How a Small Helical Binder Meets an SRPBCC Protein: Variants at One Interface

The target is an SRPBCC family protein from Alphaproteobacteria, and the sequence used may be a single domain of it. The binder is a minibinder of 94 residues. Structures and binding effects alike are a prediction model's reasonable guesses, not laboratory measurements.

Target sequence: MKGAIMDVEVSVIIPFAAEKVWTLVGGFNLLPAISSGCVTSTLEDGGRVRVLTNKDGSILWERMLSFDDAARQLSYLITDSKGFSSAYDVGYIGTVKVCEKDKHTAIFLYKGDFEPTPGTTVEAARAAVNAFAQDCAKGIERVLQRLEKR

Starting binder: GLTPEERRNEYVKDEPDPKLKALLIQSDIISKLTKEQVNEIQQIVKDAKKQGDLIETKQAYVTKKLTEFGEKYKINKGEIKGAILQTKKAFFPN

A model of the two together, with the target as the first chain:
Amino acid sequence: MKGAIMDVEVSVIIPFAAEKVWTLVGGFNLLPAISSGCVTSTLEDGGRVRVLTNKDGSILWERMLSFDDAARQLSYLITDSKGFSSAYDVGYIGTVKVCEKDKHTAIFLYKGDFEPTPGTTVEAARAAVNAFAQDCAKGIERVLQRLEKR
Amino acid sequence: GLTPEERRNEYVKDEPDPKLKALLIQSDIISKLTKEQVNEIQQIVKDAKKQGDLIETKQAYVTKKLTEFGEKYKINKGEIKGAILQTKKAFFPN
């Protein structure tokens, strides 16, 4: 078995203060606001699990593994899935962190740790994680731009 | 009672490897396990360190033993796969 461990890290600069970015990223139930593929999020188990329904009809159960408000970092584990077809599946650990670049600019860091699903190339696995992180970064910027005009 | 973190601390307070101790304390999986089950995971990691010279051999041992552990105790597949991943990253990285 050649089940290589993937450690895919993506960094995206967002032209908003880190605290504003973290308000969205640190809201575990807010993924539908920032990910274009996610339709709903419902909290279970006292808020420790988010149940995501995606546009393609798939469902993911993601359990929070860690939350550090001061470090602006959280991580989660995909514990269960239904109809989800991706470079990764259950056992995937996602980590998000928001760093300050300067007083008006944040760095959005996303990391995926996983063993790729059978038949997935390294290139496809990296592309899948990168696409998710880029999509979330665009969503964060879009929401913050809208809030700033109000 | 004890908080989940306090229970985890009690279960592993005598673990001499600080990296293994930290991993076990931080894992939500341990909050659901008995002390004896935690001891089994500790032994699996210790035995994996003794498997051959190649990182791949040690990683395969972790996968095999933690998968068997999960089946034996009927632990959620995603949780076991997450534990395998975290153990490999902590002790047997590529």

In the starting model, the binder's last helix (helix 5) lies against strands of the target. L85 sits among the target's I5, I93, D113 and F114, while Q86 rests on I93 and K81 on V90. Charge frames this greasy patch: K88 pairs with the target's E115, K89 with D113, and E79 and D28 with R63. N76 hydrogen-bonds to D80. Each variant below is compared with the parent, the best design so far.

1. The first variant combined L85N and K89S. L85 filled the greasy spot between I5, I93 and F114, and K89 held a salt bridge to D113 despite having K111 nearby. The pair is predicted to bind far worse, so the parent stayed. The model could not settle on a placement, leaving no new contacts to read. A likely reason is that asparagine is too polar for such oily surroundings.

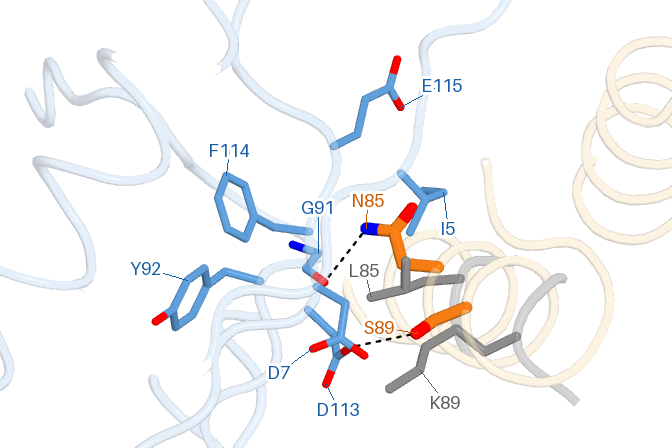
L85N and K89S near the target's I5, D113 and F114, with the old side chains gray, the new ones orange and the target's residues blue. Throughout, dashed lines are the polar contacts of just the one model drawn; a bond that most other predictions lack is treated as absent in the text.

2. Next came G78P + K81E, near the start of helix 5. G78 made only light contact with strand residues such as I78 and T79, and K81 lay against V90. This variant underperforms the parent in silico by a wide margin and was dropped. Its pose was too uncertain to interpret, but stiff, bulkier proline may not suit a place where glycine sits close to the target.

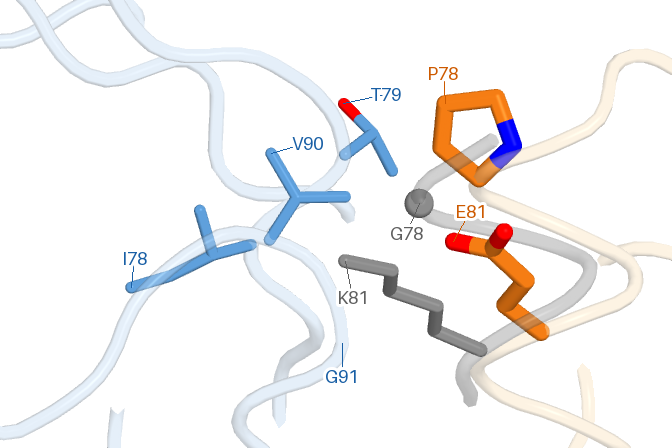
G78P and K81E beside the target's I78, T79, V90 and G91.

3. Three neighbors on helix 5 changed together: Q86E, K88D and K89R. Q86 touched I93, K88 packed on I5 and paired with E115, and K89 paired with D113. Predicted affinity falls sharply, and the parent was kept. No reliable contacts emerged. K88D probably hurt, since it sets a negative charge where the target already has E115; K89R at least keeps its positive charge.

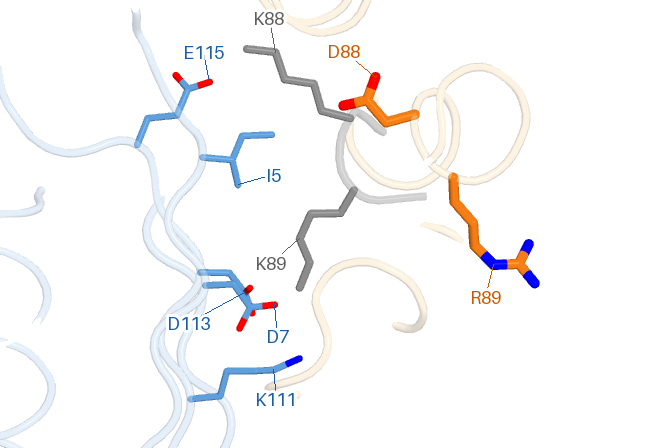
K88D and K89R near the target's I5, K111, D113 and E115, with the variant laid onto the earlier design's pose.

4. This variant joined E10D, on helix 1 and away from the target, to L85V at the center of the greasy patch. It comes out ahead in the prediction and became the new parent. V85 kept all four of L85's partners, K88 gained a hydrogen bond to the backbone of G3, and D28 now also packed on R63. Perhaps the smaller valine fits this spot more easily, though the two swaps were not separated.

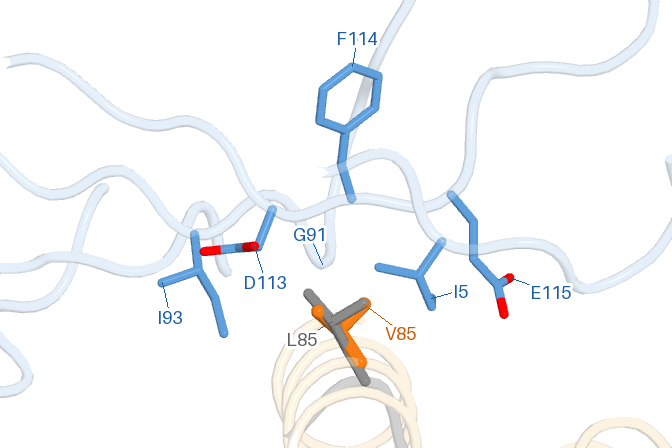
L85V among the target's I5, I93, D113 and F114.

5. E79D, K81R and K88H altered three contact residues at once. In the parent, E79 paired with R63, K81 packed on V90, and K88 combined its salt bridge to E115 with contacts to G3 and I5. The trio is predicted to destabilize the complex, and the parent remained. D79 and R81 made only faint contact, H88 kept I5 alone, and D28 let go of R63, while Q26 newly packed on L65. Histidine is shorter than lysine and often uncharged, which may explain the lost pairing with E115.

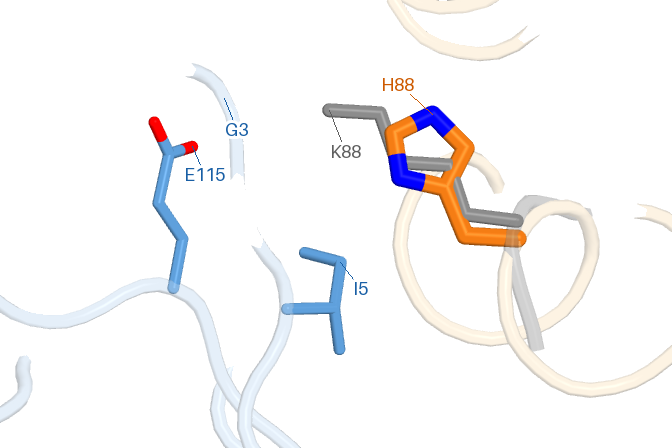
K88H near the target's G3, I5 and E115.

6. K81S and G82L came together on helix 5. K81 lay along V90, while G82 passed lightly by L77, G91 and I93. The variant is predicted to bind far worse and was not carried forward. With no trustworthy pose, the contacts cannot say why; leucine may simply be too large where glycine ran so near the strands.

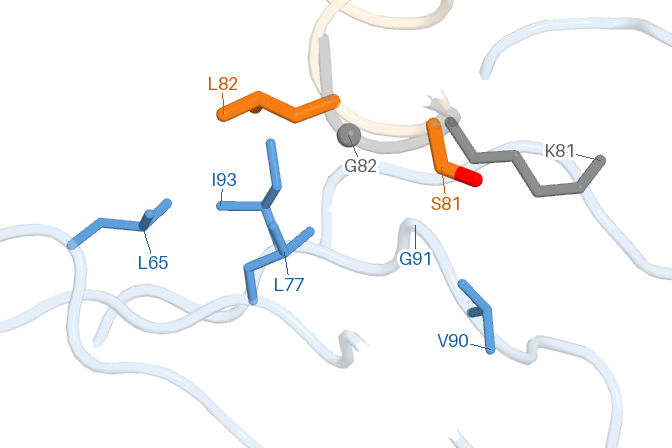
K81S and G82L near the target's L77, V90, G91 and I93.

7. Here Q59R and T67S on helix 4 joined V85L, which returns the starting residue at 85. Q59 only grazed G3 and A4, T67 had no lasting contact, and V85 held the greasy patch. The variant comes out behind in the prediction, so the parent stood. L85 met the same four residues as V85, but K88 lost its hydrogen bond to the backbone of G3. That loss may have contributed, though it cannot be pinned on one swap.

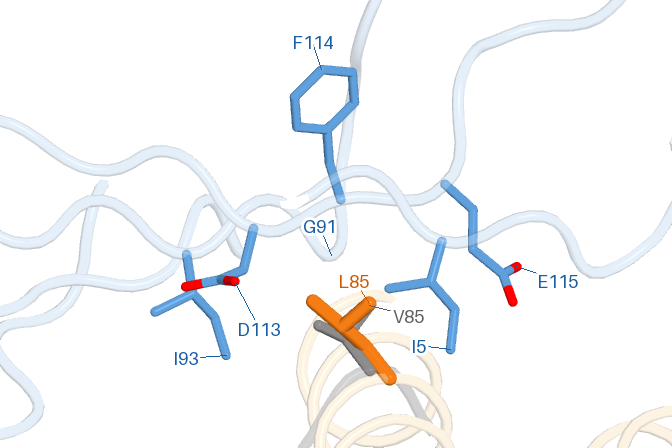
V85L among the target's I5, I93, D113 and F114.

8. E79Y, K89T and N94L replaced three residues with polar roles. E79 paired with R63, K89 with D113, and N94, near the binder's end, hydrogen-bonded to the backbone of I5. Predicted affinity falls by a large amount, and the parent was retained. The model gave no dependable placement. One plausible cost is K89T, because uncharged threonine cannot form a salt bridge with D113.

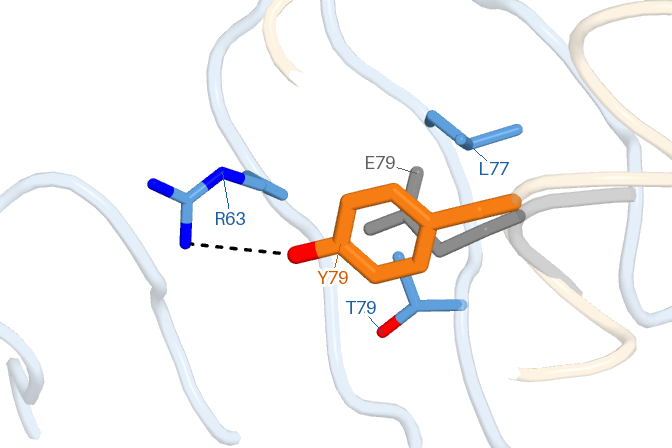
E79Y near the target's R63, L77 and T79.

9. E36K, Q59R and L66F fell mostly outside the interface. E36 and L66 had no steady contact with the target, and Q59 only skimmed G3 and A4. This variant outperforms the parent in silico and replaced it. R59 skimmed the same two residues; elsewhere, K89 gained a salt bridge to D7 and D28 stopped packing on R63. These modest shifts don't clearly explain the gain, which may partly come from within the binder.

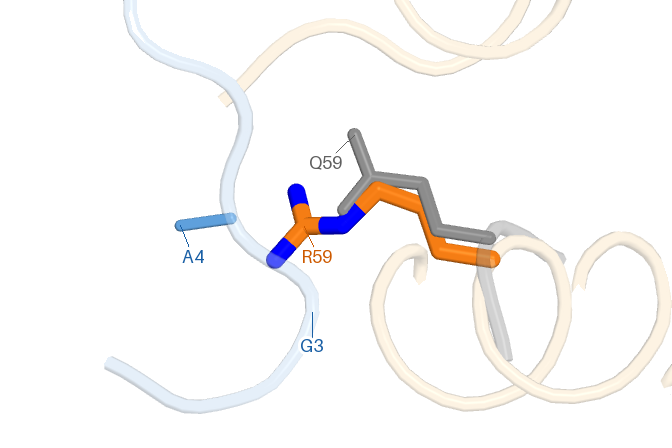
Q59R beside the target's G3 and A4.

10. L54S, in a loop clear of the target, was combined with E79N and Q86L on helix 5. E79 formed a salt bridge with R63, and Q86 made slight contact with I93. The variant is predicted to bind better and became the parent. N79 gave up the salt bridge for light touches on L77 and T79, and K89 lost D7. In exchange, L86 packed on I93 and I30 on L65 and L77. Added greasy contact probably outweighed the lost charge pairs, though credit can't be divided among the swaps.

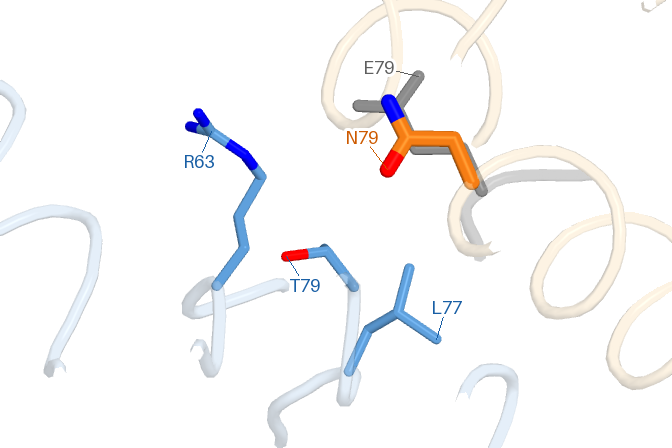
E79N near the target's R63, L77 and T79.

11. N79E and V85L together bring back two starting residues. N79 brushed L77 and T79, and V85 packed on I5, I93, D113 and F114. The pair underperforms the parent in silico by a large margin and went no further. E79 came near R63 without a firm salt bridge, and L85 kept every partner of V85. The contacts look too alike to account for so large a drop.

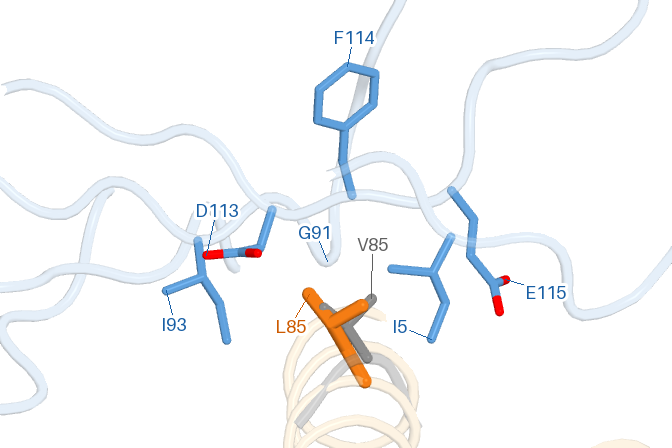
V85L with the target's I5, I93, D113 and F114 around it.

12. The same two swaps, N79E and V85L, were joined by S27V on helix 2, where S27 had no steady contact. The combination is predicted to destabilize the complex strongly, and the parent was kept. K89 gained I5 and D7, while K88 lost the backbone of G3; E79 still only brushed L77 and T79. The new contacts evidently did not make up for the rest, and the cause remains unclear.

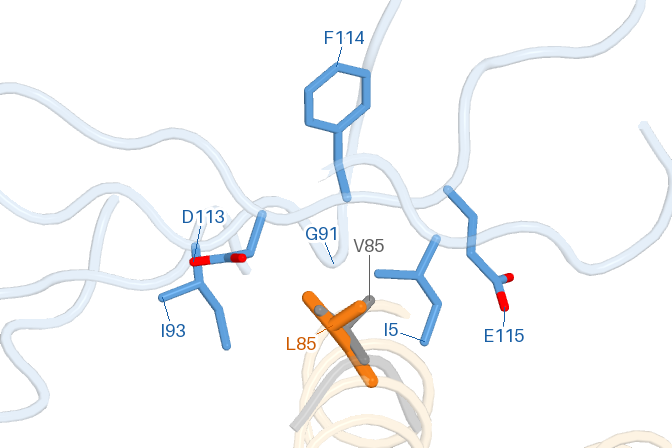
V85L near the target's I5, I93, D113 and F114.

13. N9Q, on helix 1 and without steady target contact, was paired with V85L in the greasy patch. Predicted affinity drops far below the parent's, so the parent held its place. L85 again reached all four of V85's partners, but K88 lost its hydrogen bond to the backbone of G3. Since only residue 85 touches the target, V85L is the likelier culprit, although N9Q was not tested alone.

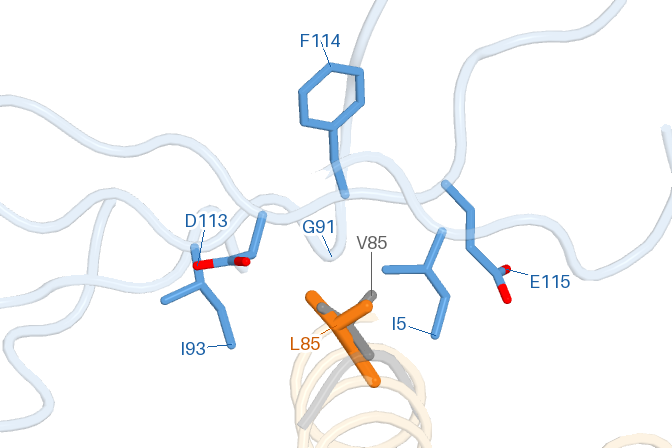
V85L facing the target's I5, I93, D113 and F114.

14. T63D on helix 4 was added to N79E and V85L. T63 had lightly touched E115. This variant comes out level with the parent in the prediction, and the parent was kept. D63 put like charge near E115, L85 lost I5, I30 lost L65, and K88 lost G3. Against that, E79 paired with R63, K89 with D7, R59 hydrogen-bonded to the backbone of G3, and N94 packed on A4. Gains and losses may roughly cancel.

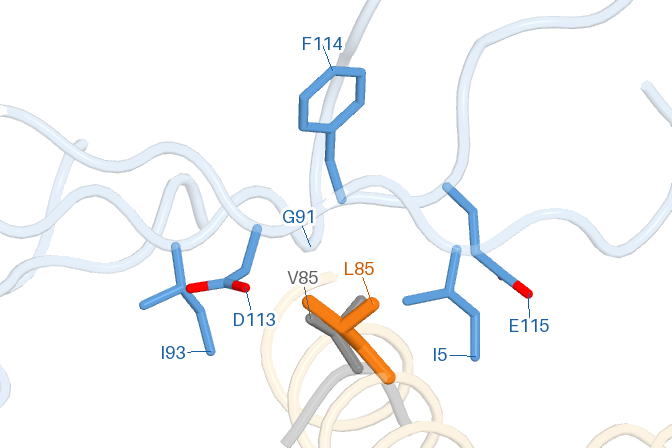
V85L near the target's I93, D113 and F114, with I5 also shown.

15. T67S, on helix 4 and away from the target, accompanied N79E and V85L. The variant is predicted to bind far worse than the parent, which stayed in place. E79 did form its salt bridge with R63 and K89 packed on I5, but I30 lost L77 and K88 lost the backbone of G3. Regaining one charge pair apparently was not enough.

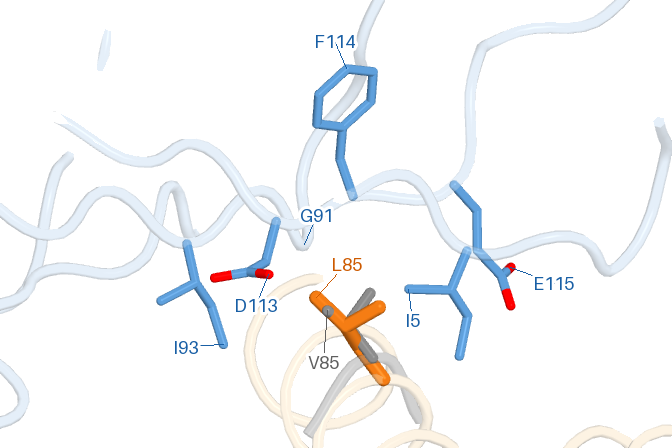
V85L beside the target's I5, I93, D113 and F114.

16. K81M, V85F and K89T changed three contact residues on helix 5: K81 against V90, V85 in the greasy patch, and K89 paired with D113. The variant falls far behind in the prediction, and the parent was kept. Its pose could not be trusted. Phenylalanine is greasy but much bulkier than valine, so it may crowd the spot, while threonine gives up the charge that K89 offered D113.

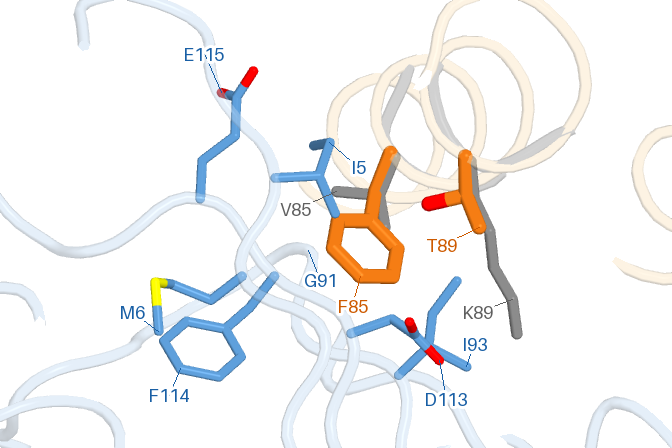
V85F and K89T near the target's I5, I93, D113 and F114, with the variant laid onto the earlier design's pose.

The best design overall was therefore the variant from paragraph 10, which also carries the swaps from paragraphs 4 and 9. It is predicted to bind far better than the start.

Final binder: GLTPEERRNDYVKDEPDPKLKALLIQSDIISKLTKKQVNEIQQIVKDAKKQGDSIETKRAYVTKKFTEFGEKYKINKGNIKGAIVLTKKAFFPN

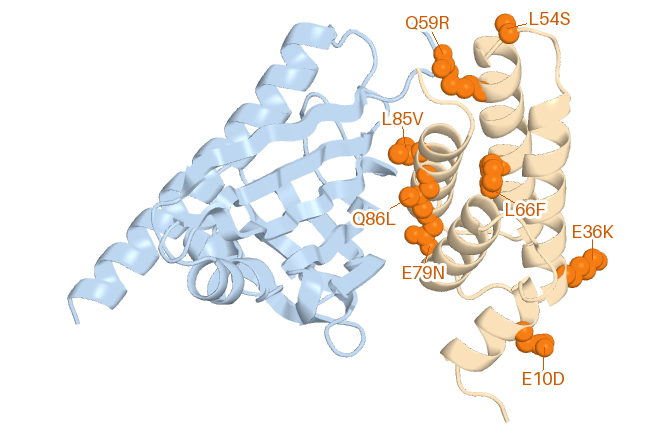
The whole final complex, with the target pale blue, the binder pale orange and the side chains that differ from the start shown as orange spheres.

What does this target want from a binder? The predictions favor a helix with a greasy face and positive charges along its edge. At 85, beside I5, I93 and F114, a compact greasy residue looks best. Valine arrived with a gain, and no variant that returned to leucine beat its parent, though leucine was never tested alone. Asparagine and phenylalanine appeared only in variants that fell far behind. At 86, leucine suits I93, and at 30, isoleucine serves L65 and L77.

Lysine is favored at 88, near E115, and at 89, near D113. Every variant that replaced either one lost ground, always alongside other swaps. Lysine at 81 has the same record beside V90, and even arginine there came with a loss. Asparagine is worth keeping at 76 and 94 for its hydrogen bonds to D80 and to the backbone of I5.

Position 79 is less settled. Its salt bridge to R63 seems dispensable, since the best design has asparagine there, but glutamate returned only together with V85L. What to avoid is clearer, if still unproven: negative charge beside E115, polar residues in the greasy patch, and bulk at the tight glycines 78 and 82. Finally, similar contacts did not guarantee similar predictions, so a tidy interface alone is weak evidence of a better binder.